# A minibinder against a DUF2808 domain protein

A phenylalanine on a short helix offers its flat, greasy ring to the binder, beside the target's proline-rich loops. The target is a DUF2808 domain-containing protein from Verrucomicrobiota, possibly just one domain of it, and the binder has 65 residues. All structures and outcomes here come from structure prediction, and real binding may differ.

Target sequence: MNFIHSLAHNLRLALCYAGLPRKSFFMRLPALLLALTLGSTSAFAGGIEVVRLLPEYMPAASFMRVSEYFNGKENTRGATILRTQPASREGFYFNLRTKSDTAIEVAWIELQIITPVSPEARTESFAISLPRGSHLTRFGLTGKDWPSPQARPVAWKIRLLSADGAELATQQSFLWSKPDASAPAPKKAE

Starting binder: SEEERLEMYKELIELISDLEQEKELDGDLKNFYRYVNTAKIVLERKGIAELEYDEERDELIVEIN

Here is the predicted structure of the unmutated complex.
């Protein structure tokens, strides 16, 4: 109750700056909660399920494990970790948990992302292998490819692709899902 | 739809919150201005909102289309 009122109050204040009426926020809150639960299953295709995707900045310290003090090797606890700058652990990650009916020897993660530093989208591709069952993959823009711990993506889209390029799963942020504002339709040249 | 509008408002509030946090943490505001410019261009390109930073009042101004 109090959290919901606080969220509605914050929306009201922002809309007051924009000059919009407040009334629409109170009548749609239950539908918003329902929509969040329904979105968890939308990416199922080809015998693979996206169980969870958590975008998150991760500092270098978050990857340190006690065993590394003894053997000098990063302990990933069975996760696959993919970095745009392999020598830099800190960055903005997409923490992807999948559940696959079969092992997938060759797959790709395509990330399209608009970062705080430029409105031009950048595309990153990561080669992966996915075992049968549940698996965690952390992939991210690290080191010099990410501007600060406080920065967050403006928009993003992730596709999981088979070796042949078929789309196995997809997830995207709300702003990515909105089409660009249309110019008037061009006249036919003929 | 009204459901799409509520999701839009949620995303705008989160974006504004992120911009305010960058403003508080960026001493010379260079990263903040870059972030505002990026957000402004994306919101305008999507036809969602117009975003400006009012330096005199130290306020982010959002006008939803």
């Amino acid at each position: 109750m109090n959290f919901i009122h606080s969220l509605a109050h914050n929306l009201r204040l922002a809309l007051c700056y924009a000059g919009l009426p407040r009334k629409s926020f109170f009548m749609r809150l239950p539908a918003l909660l329902l929509a969040l639960t329904l979105g968890s299953t939308s990416a199922f295709a080809g015998g693979i399920e996206v169980v969870r995707l958590l975008p998150e900045y991760m500092p270098a310290a978050s990857f340190m494990r006690v065993s590394e003090y003894f053997n000098g090797k990063e302990n990933t606890r069975g996760a696959t970790i993919l970095r745009t700058q392999p020598a830099s652990r800190e960055g903005f990650y997409f923490n992807l948990r999948t559940k696959s009916d079969t092992a997938i020897e060759v797959a790709w993660i395509e990330l399209q992302i608009i970062t705080p530093v430029s409105p031009e989208a950048r595309t990153e591709s990561f080669a992966i292998s996915l075992p049968r069952g549940s698996h965690l993959t952390r992939f991210g823009l690290t080191g010099k490819d990410w501007p600060s711990p406080q920065a967050r993506p403006v928009a993003w889209k992730i596709r999981l692709l088979s070796a042949d390029g078929a789309e196995l799963a997809t997830q995207q942020s709300f702003l990515w899902s909105k089409p660009d504002a249309s110019a008037p339709a061009p006249k036919k040249a003929e | 739809s009204e459901e799409e509008r509520l999701e839009m408002y949620k995303e705008l509030i989160e974006l504004i919150s992120d911009l305010e946090q960058e403003k508080e943490l960026d001493g010379d505001l260079k990263n903040f201005y870059r972030y505002v410019n990026t957000a402004k261009i994306v919101l305008e390109r999507k036809g969602i909102a117009e975003l400006e930073y009012d330096e005199e009042r130290d306020e982010l101004i959002v006008e939803i289309n």

Each mutant is made from the best design so far, the incumbent, and compared with it.

## The binder's second strand and first helix

Q: Binder Ile64, on the second strand, grazes target Ala18. Is Ile64→Val predicted to reinforce the interaction?

A: No, it is likely left as is, and the starting design stays. The mutant's placement is uncertain, but trimming a methyl group from so marginal a contact probably costs little.

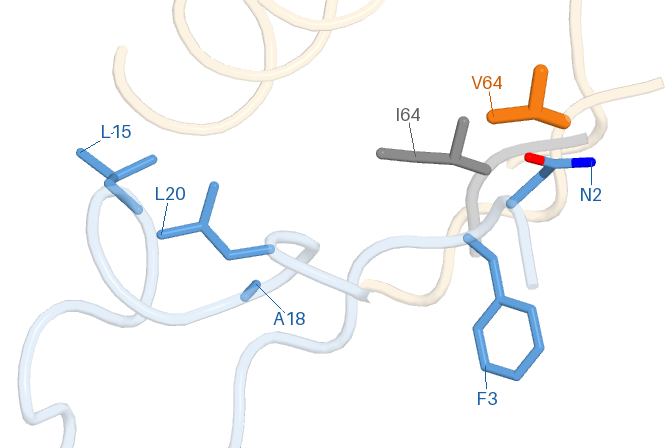
Ile64→Val near target Leu15, Ala18 and Leu20, with the old side chain gray, the new one orange and target residues blue. Each close-up shows one of several predicted models, with close polar atoms joined by dashes; only those that persist from model to model count as bonds in the text.

Q: Binder Glu11, on the first helix, lies against target Phe174. Should Glu11→Asp make the binder stickier?

A: No, it is predicted to be less sticky, and the edit is dropped. No reliable pose emerges. Aspartate keeps the charge but is a methylene shorter, so it may offer the ring too little hydrocarbon.

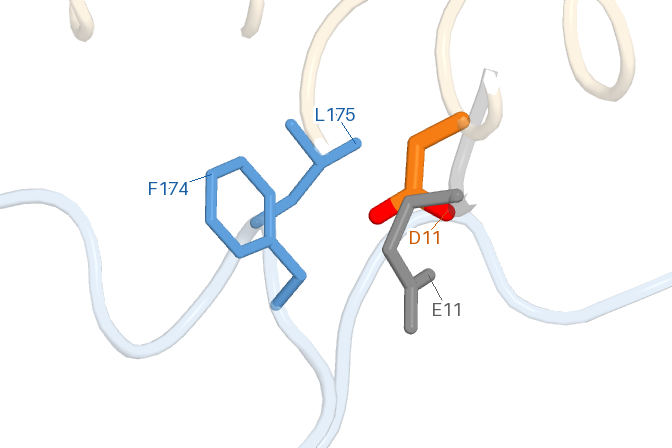
Glu11→Asp with target Phe174 and Leu175.

Q: Binder Glu7, a helical turn earlier, also rests on target Phe174. Does Glu7→Gln send predicted binding up, down or nowhere?

A: Up, and this mutant becomes the incumbent. Gln7 still touches Phe174, and the pose shifts. Binder Glu4 now reaches the ring too, while binder Glu11 meets target Ser173 and hydrogen-bonds to the backbone of target Leu175. A neutral amide of the same length is probably easier to bury against an aromatic face than a carboxylate.

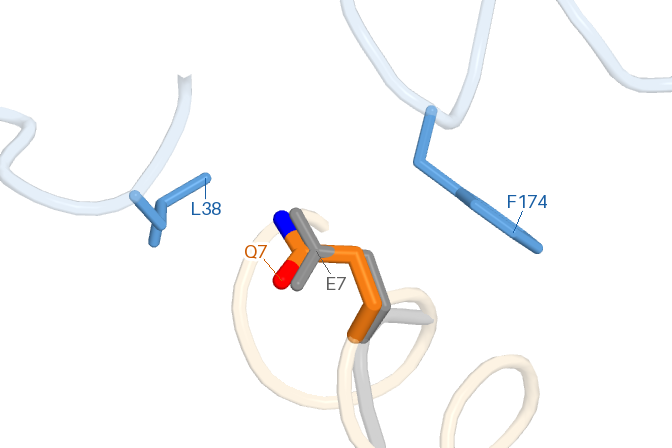
Glu7→Gln with target Phe174 and Leu38.

## The connecting loop, the strand and the second helix

Q: Binder Asp26, in the loop between the helices, has no lasting contact with the target. Which way is Asp26→Ala expected to move binding?

A: Downward, so Asp26 stays. The mutant cannot be placed with confidence, and no lost contact explains the result. Aspartates often steady turns by hydrogen-bonding to nearby backbone, which alanine's side chain cannot do.

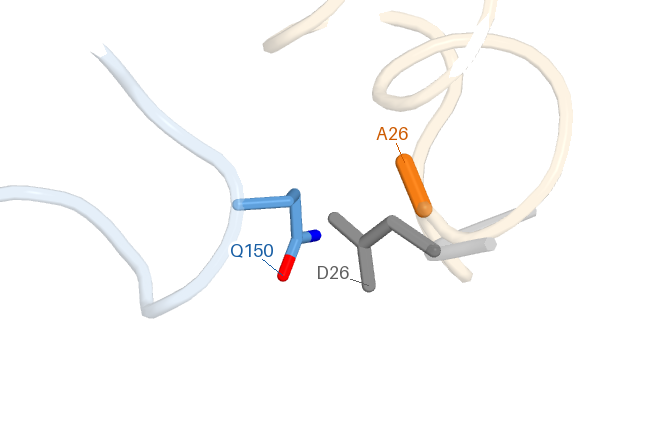
Asp26→Ala near target Gln150.

Q: Binder Glu63, on the second strand, forms a salt bridge with target Arg12. Where does Glu63→Asn rank against the incumbent in predicted binding?

A: Below it, and the edit is discarded. The new pose is uncertain, but asparagine is shorter and uncharged, so losing the salt bridge is a plausible cause.

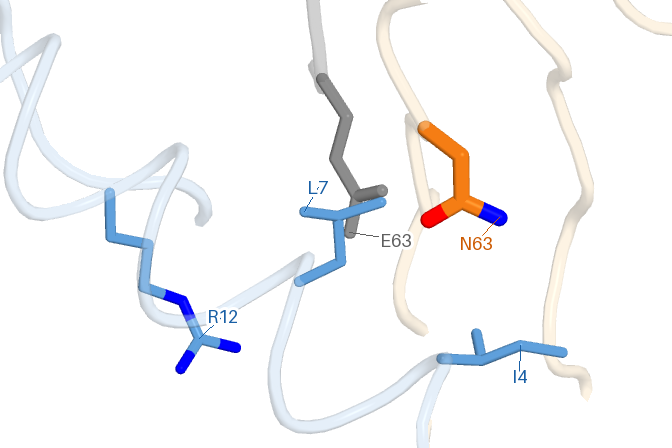
Glu63→Asn with target Ile4, Leu7 and Arg12.

Q: In the current incumbent, binder Ile64 sits against target Leu11. Is Ile64→Val likely to reinforce the interaction in this setting?

A: No, it is likely undermined, and Ile64 is retained. The model settles on no clear pose. With isoleucine now making a fuller hydrophobic contact, its extra methyl group may matter more.

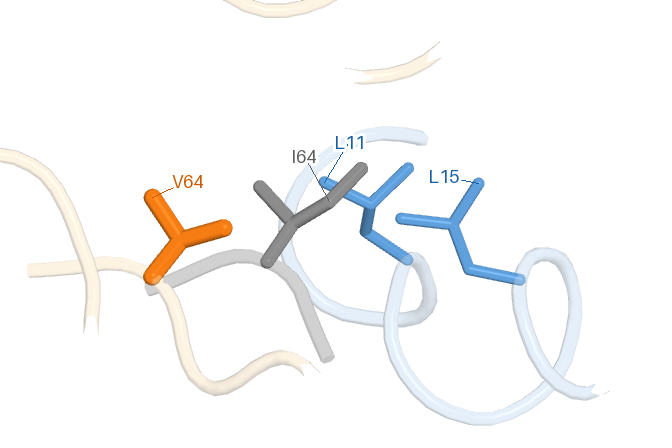
Ile64→Val with target Leu11 and Leu15.

Q: Binder Ile41, on the second helix, leans on target Pro119. Is the Ile41→Met mutant expected to be stickier?

A: No, less sticky by prediction, so the incumbent stands. Its placement is doubtful. Methionine is also hydrophobic, but its long, flexible chain may cover the proline ring less snugly than branched isoleucine.

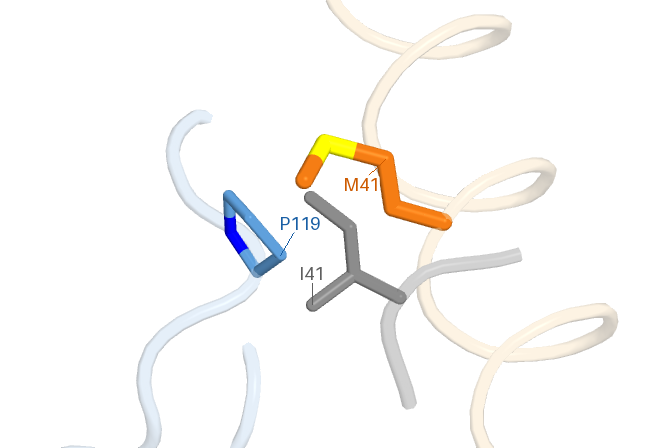
Ile41→Met with target Pro119.

## Along both helices and the strand

Q: Binder Arg5, early in the first helix, makes no consistent target contact. Is predicted binding up, down or flat with Arg5→Trp?

A: Down by a wide margin, and the edit is rejected. There is no trustworthy pose, and the contacts offer no explanation. A rigid indole might crowd the target around Phe174 or disturb the binder itself.

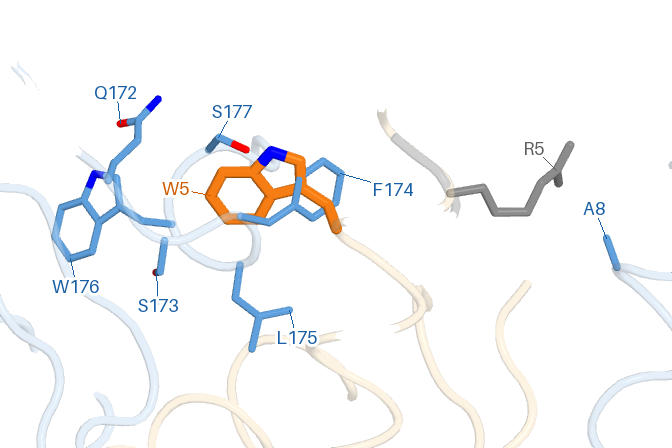
Arg5→Trp near the target stretch from Gln172 to Ser177.

Q: Binder Tyr35, on the second helix, nestles against target Pro116 and Val117. In which direction does Tyr35→Val change modelled binding?

A: Downward, and Tyr35 remains. The mutant has no dependable pose. Valine lacks both the ring and the hydroxyl, so it probably cannot span the space that tyrosine fills.

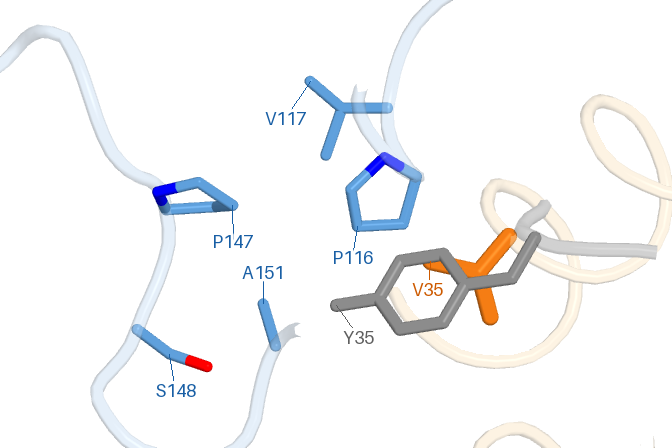
Tyr35→Val with target Pro116, Val117, Pro147 and Ala151.

Q: Binder Glu20, on the first helix, has no regular partner on the target. How does Glu20→Ile compare with the incumbent in predicted binding?

A: It ranks above and takes over as incumbent. Ile20 finds no regular partner either. The pose shifts and binder Glu4 leaves target Phe174, so the contacts do not account for the gain. Removing a charge from this very acidic helix may help indirectly.

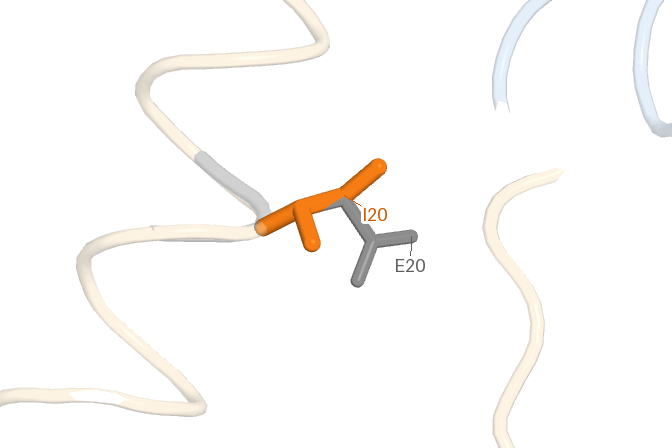
Glu20→Ile, with no target residue near enough to draw.

Q: Binder Val62, on the second strand, just brushes target Leu11. Does the model expect Val62→Trp to reinforce the interaction?

A: No, it is likely badly undermined, and Val62 is kept. The mutant's position is unresolved. Tryptophan may simply be too large, either for the gap beside the target or for the binder's own core.

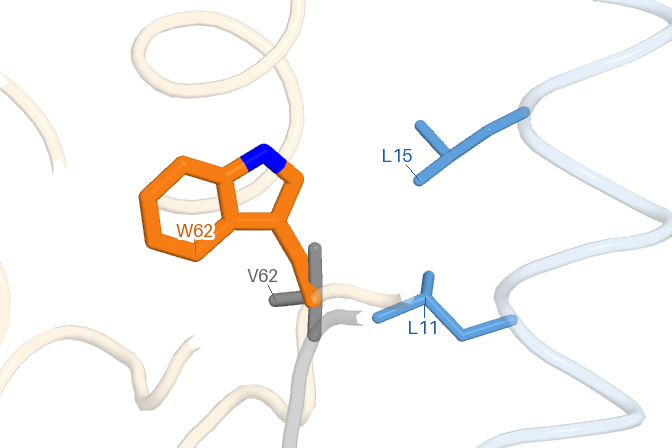
Val62→Trp with target Leu11 and Leu15.

## Facing the target's proline-rich loops

Q: Binder Glu22, late in the first helix, lightly touches target Ser148 and Gln150. Should Glu22→Lys make the binder stickier?

A: No, the prediction is less sticky, and the edit is set aside. The pose shifts, and Lys22 holds no stable contact. A long, positively charged side chain may sit poorly here, with target Arg152 nearby.

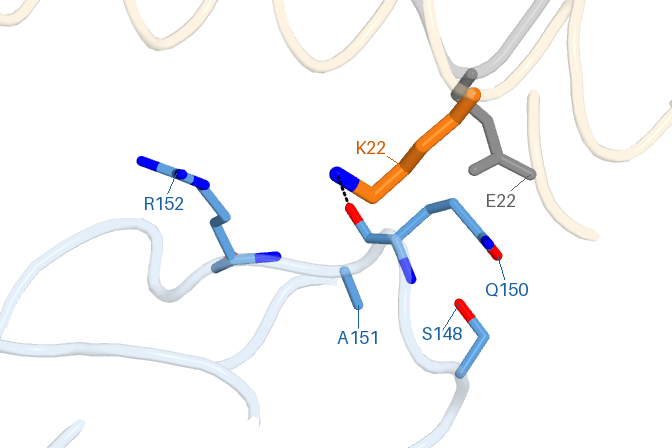
Glu22→Lys with target Ser148, Gln150, Ala151 and Arg152.

Q: Binder Val42, on the second helix, fits against target Ile114, Pro119 and Val154. Up, down or flat: what is predicted for Val42→Met?

A: Sharply down, so Val42 stays. No convincing pose is found. These target residues seem to form a shallow hydrophobic pocket that valine already fills, and a longer side chain could push the helix away.

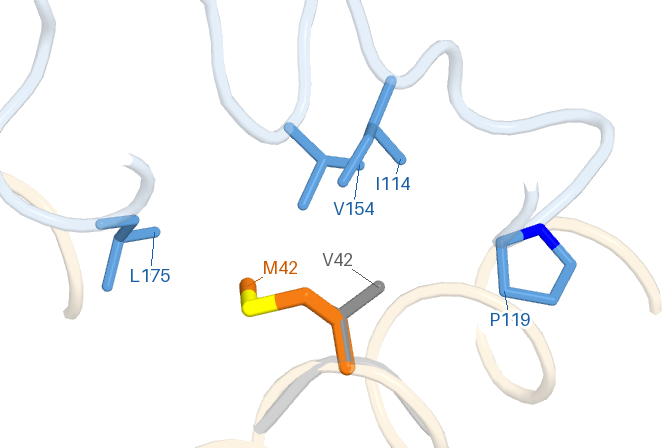
Val42→Met with target Ile114, Pro119, Val154 and Leu175.

Q: Binder Gln21 has no persistent target contact, and binder Glu22 skims target Ser148 and Gln150. Which way do Gln21→Arg and Glu22→Val together move predicted binding?

A: Strongly upward, and both edits pass into the new incumbent. Arg21 hydrogen-bonds to the backbone of target Gln150, despite lying near the like charge of target Arg152. Val22 settles against target Gln150 and Ala151.

The pose shifts as well. Binder Asp26 hydrogen-bonds to target Ser148, binder Asn31 bonds to the backbone of target Pro147, and binder Glu4 forms a salt bridge with target Lys178. Binder Glu11 gives up its contact with target Ser173 and its bonds to the Phe174 and Leu175 backbone. A closer fit around Gln150 probably outweighs those losses, though neither edit can be credited alone.

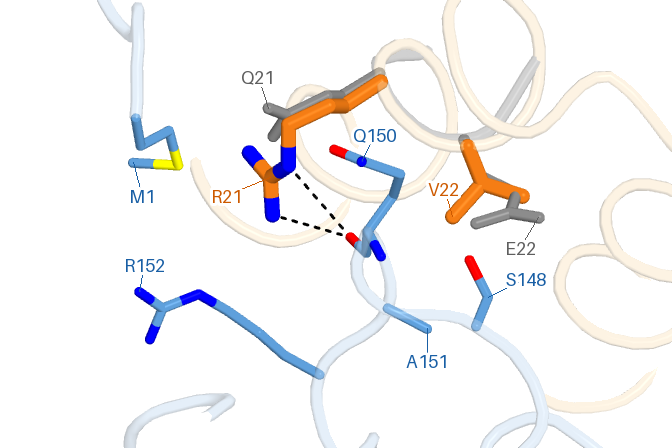
Gln21→Arg and Glu22→Val with target Ser148, Gln150, Ala151 and Arg152.

## The strand's tip and the helix pair

Q: Binder Ile64 now makes only glancing contact with target Leu20. Where is Ile64→Val predicted to rank against this incumbent?

A: Level with it, so the incumbent is unchanged. The pose shifts and Val64 has no lasting target contact. The extra methyl group seems to count only when this residue is well seated, as it was against target Leu11.

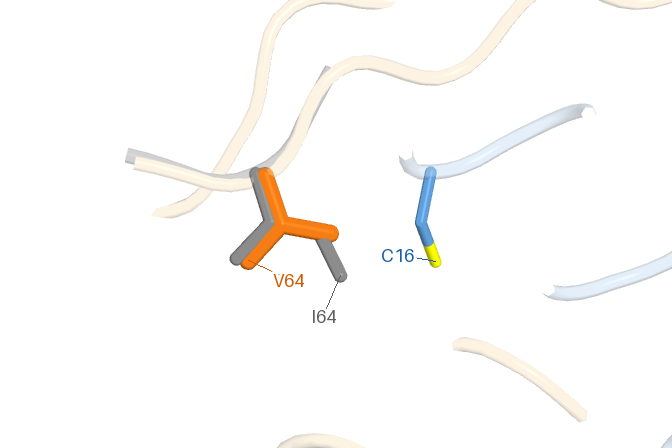
Ile64→Val near target Cys16.

Q: Binder Leu19, on the first helix, is not in sustained contact with the target. Is Leu19→Ala likely to reinforce the interaction?

A: No, it is predicted to be severely undermined, and Leu19 is kept. Ala19 has no sustained contact either, but the pose shifts. Binder Val22 leaves target Gln150 and Ala151, and the salt bridge from binder Glu4 to target Lys178 breaks. Binder Glu11 regains its bonds to the target's Phe174 and Leu175 backbone and touches Leu175, apparently without compensating. Leucine may brace the binder's core and hold Val22 in position.

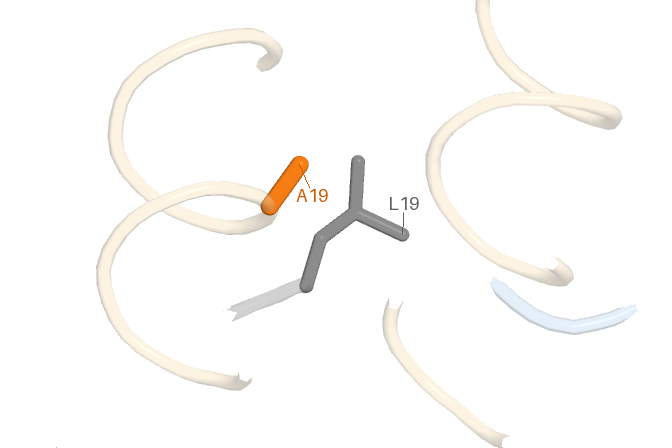
Leu19→Ala, with no target residue within drawing range.

Q: Binder Tyr35 now contacts target Pro116, Ala151 and Val154. Its backbone hydrogen-bonds to that of Pro116, and its hydroxyl to the backbone of target Arg152. Is Tyr35→Phe expected to make the binder stickier?

A: No, far less sticky in the model, and the edit is not carried forward. Phe35 touches target Pro116, Val117, Pro147 and Ala151, but the hydrogen bonds are gone. As the pose shifts, binder Arg21 loses its bond to target Gln150, binder Val22 leaves Ala151, and binder Asp26 loses Ser148. The hydroxyl, which valine also lacked, probably helps anchor this whole region.

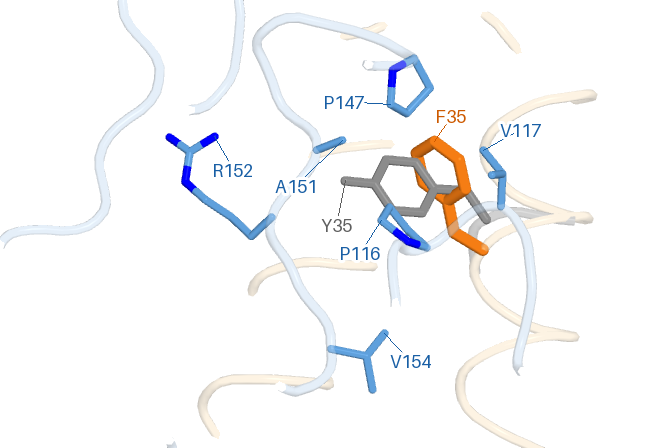
Tyr35→Phe with target Pro116, Val117, Pro147, Ala151, Arg152 and Val154.

## What this target wants

The best design carries Glu7→Gln, Glu20→Ile, Gln21→Arg and Glu22→Val. It is predicted to bind far better than the start, with a confidently modelled interface.

Final binder: SEEERLQMYKELIELISDLIRVKELDGDLKNFYRYVNTAKIVLERKGIAELEYDEERDELIVEIN

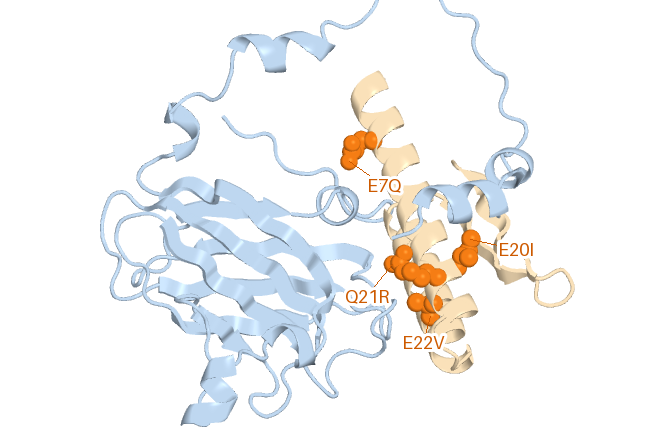
The final complex, with the target pale blue, the binder pale orange and side chains that differ from the start as orange spheres.

On the binder's second helix, the predictions favor tyrosine at 35, with its ring against target Pro116 and its hydroxyl on the Arg152 backbone. They also favor branched hydrophobic residues: Ile41 against target Pro119, and Val42 among target Ile114, Pro119 and Val154. Binder Thr38, Arg45 and Lys46, never varied, add hydrogen bonds to the target backbone.

On the first helix, the predictions prefer neutral Gln7 and full-length Glu11 beside target Phe174, and the Arg21 and Val22 pair at target Gln150. They also prefer isoleucine at 20, which touches target Asn10 in the final model.

The predictions argue against methionine at binder positions 41 or 42, tryptophan at 5 or 62, lysine at 22, and removing the hydroxyl of Tyr35. Replacing Glu63 or shortening Ile64 brings no computed gain. They also favor keeping Leu19 and Asp26, whose replacement is costly even when they make no steady contact with the target.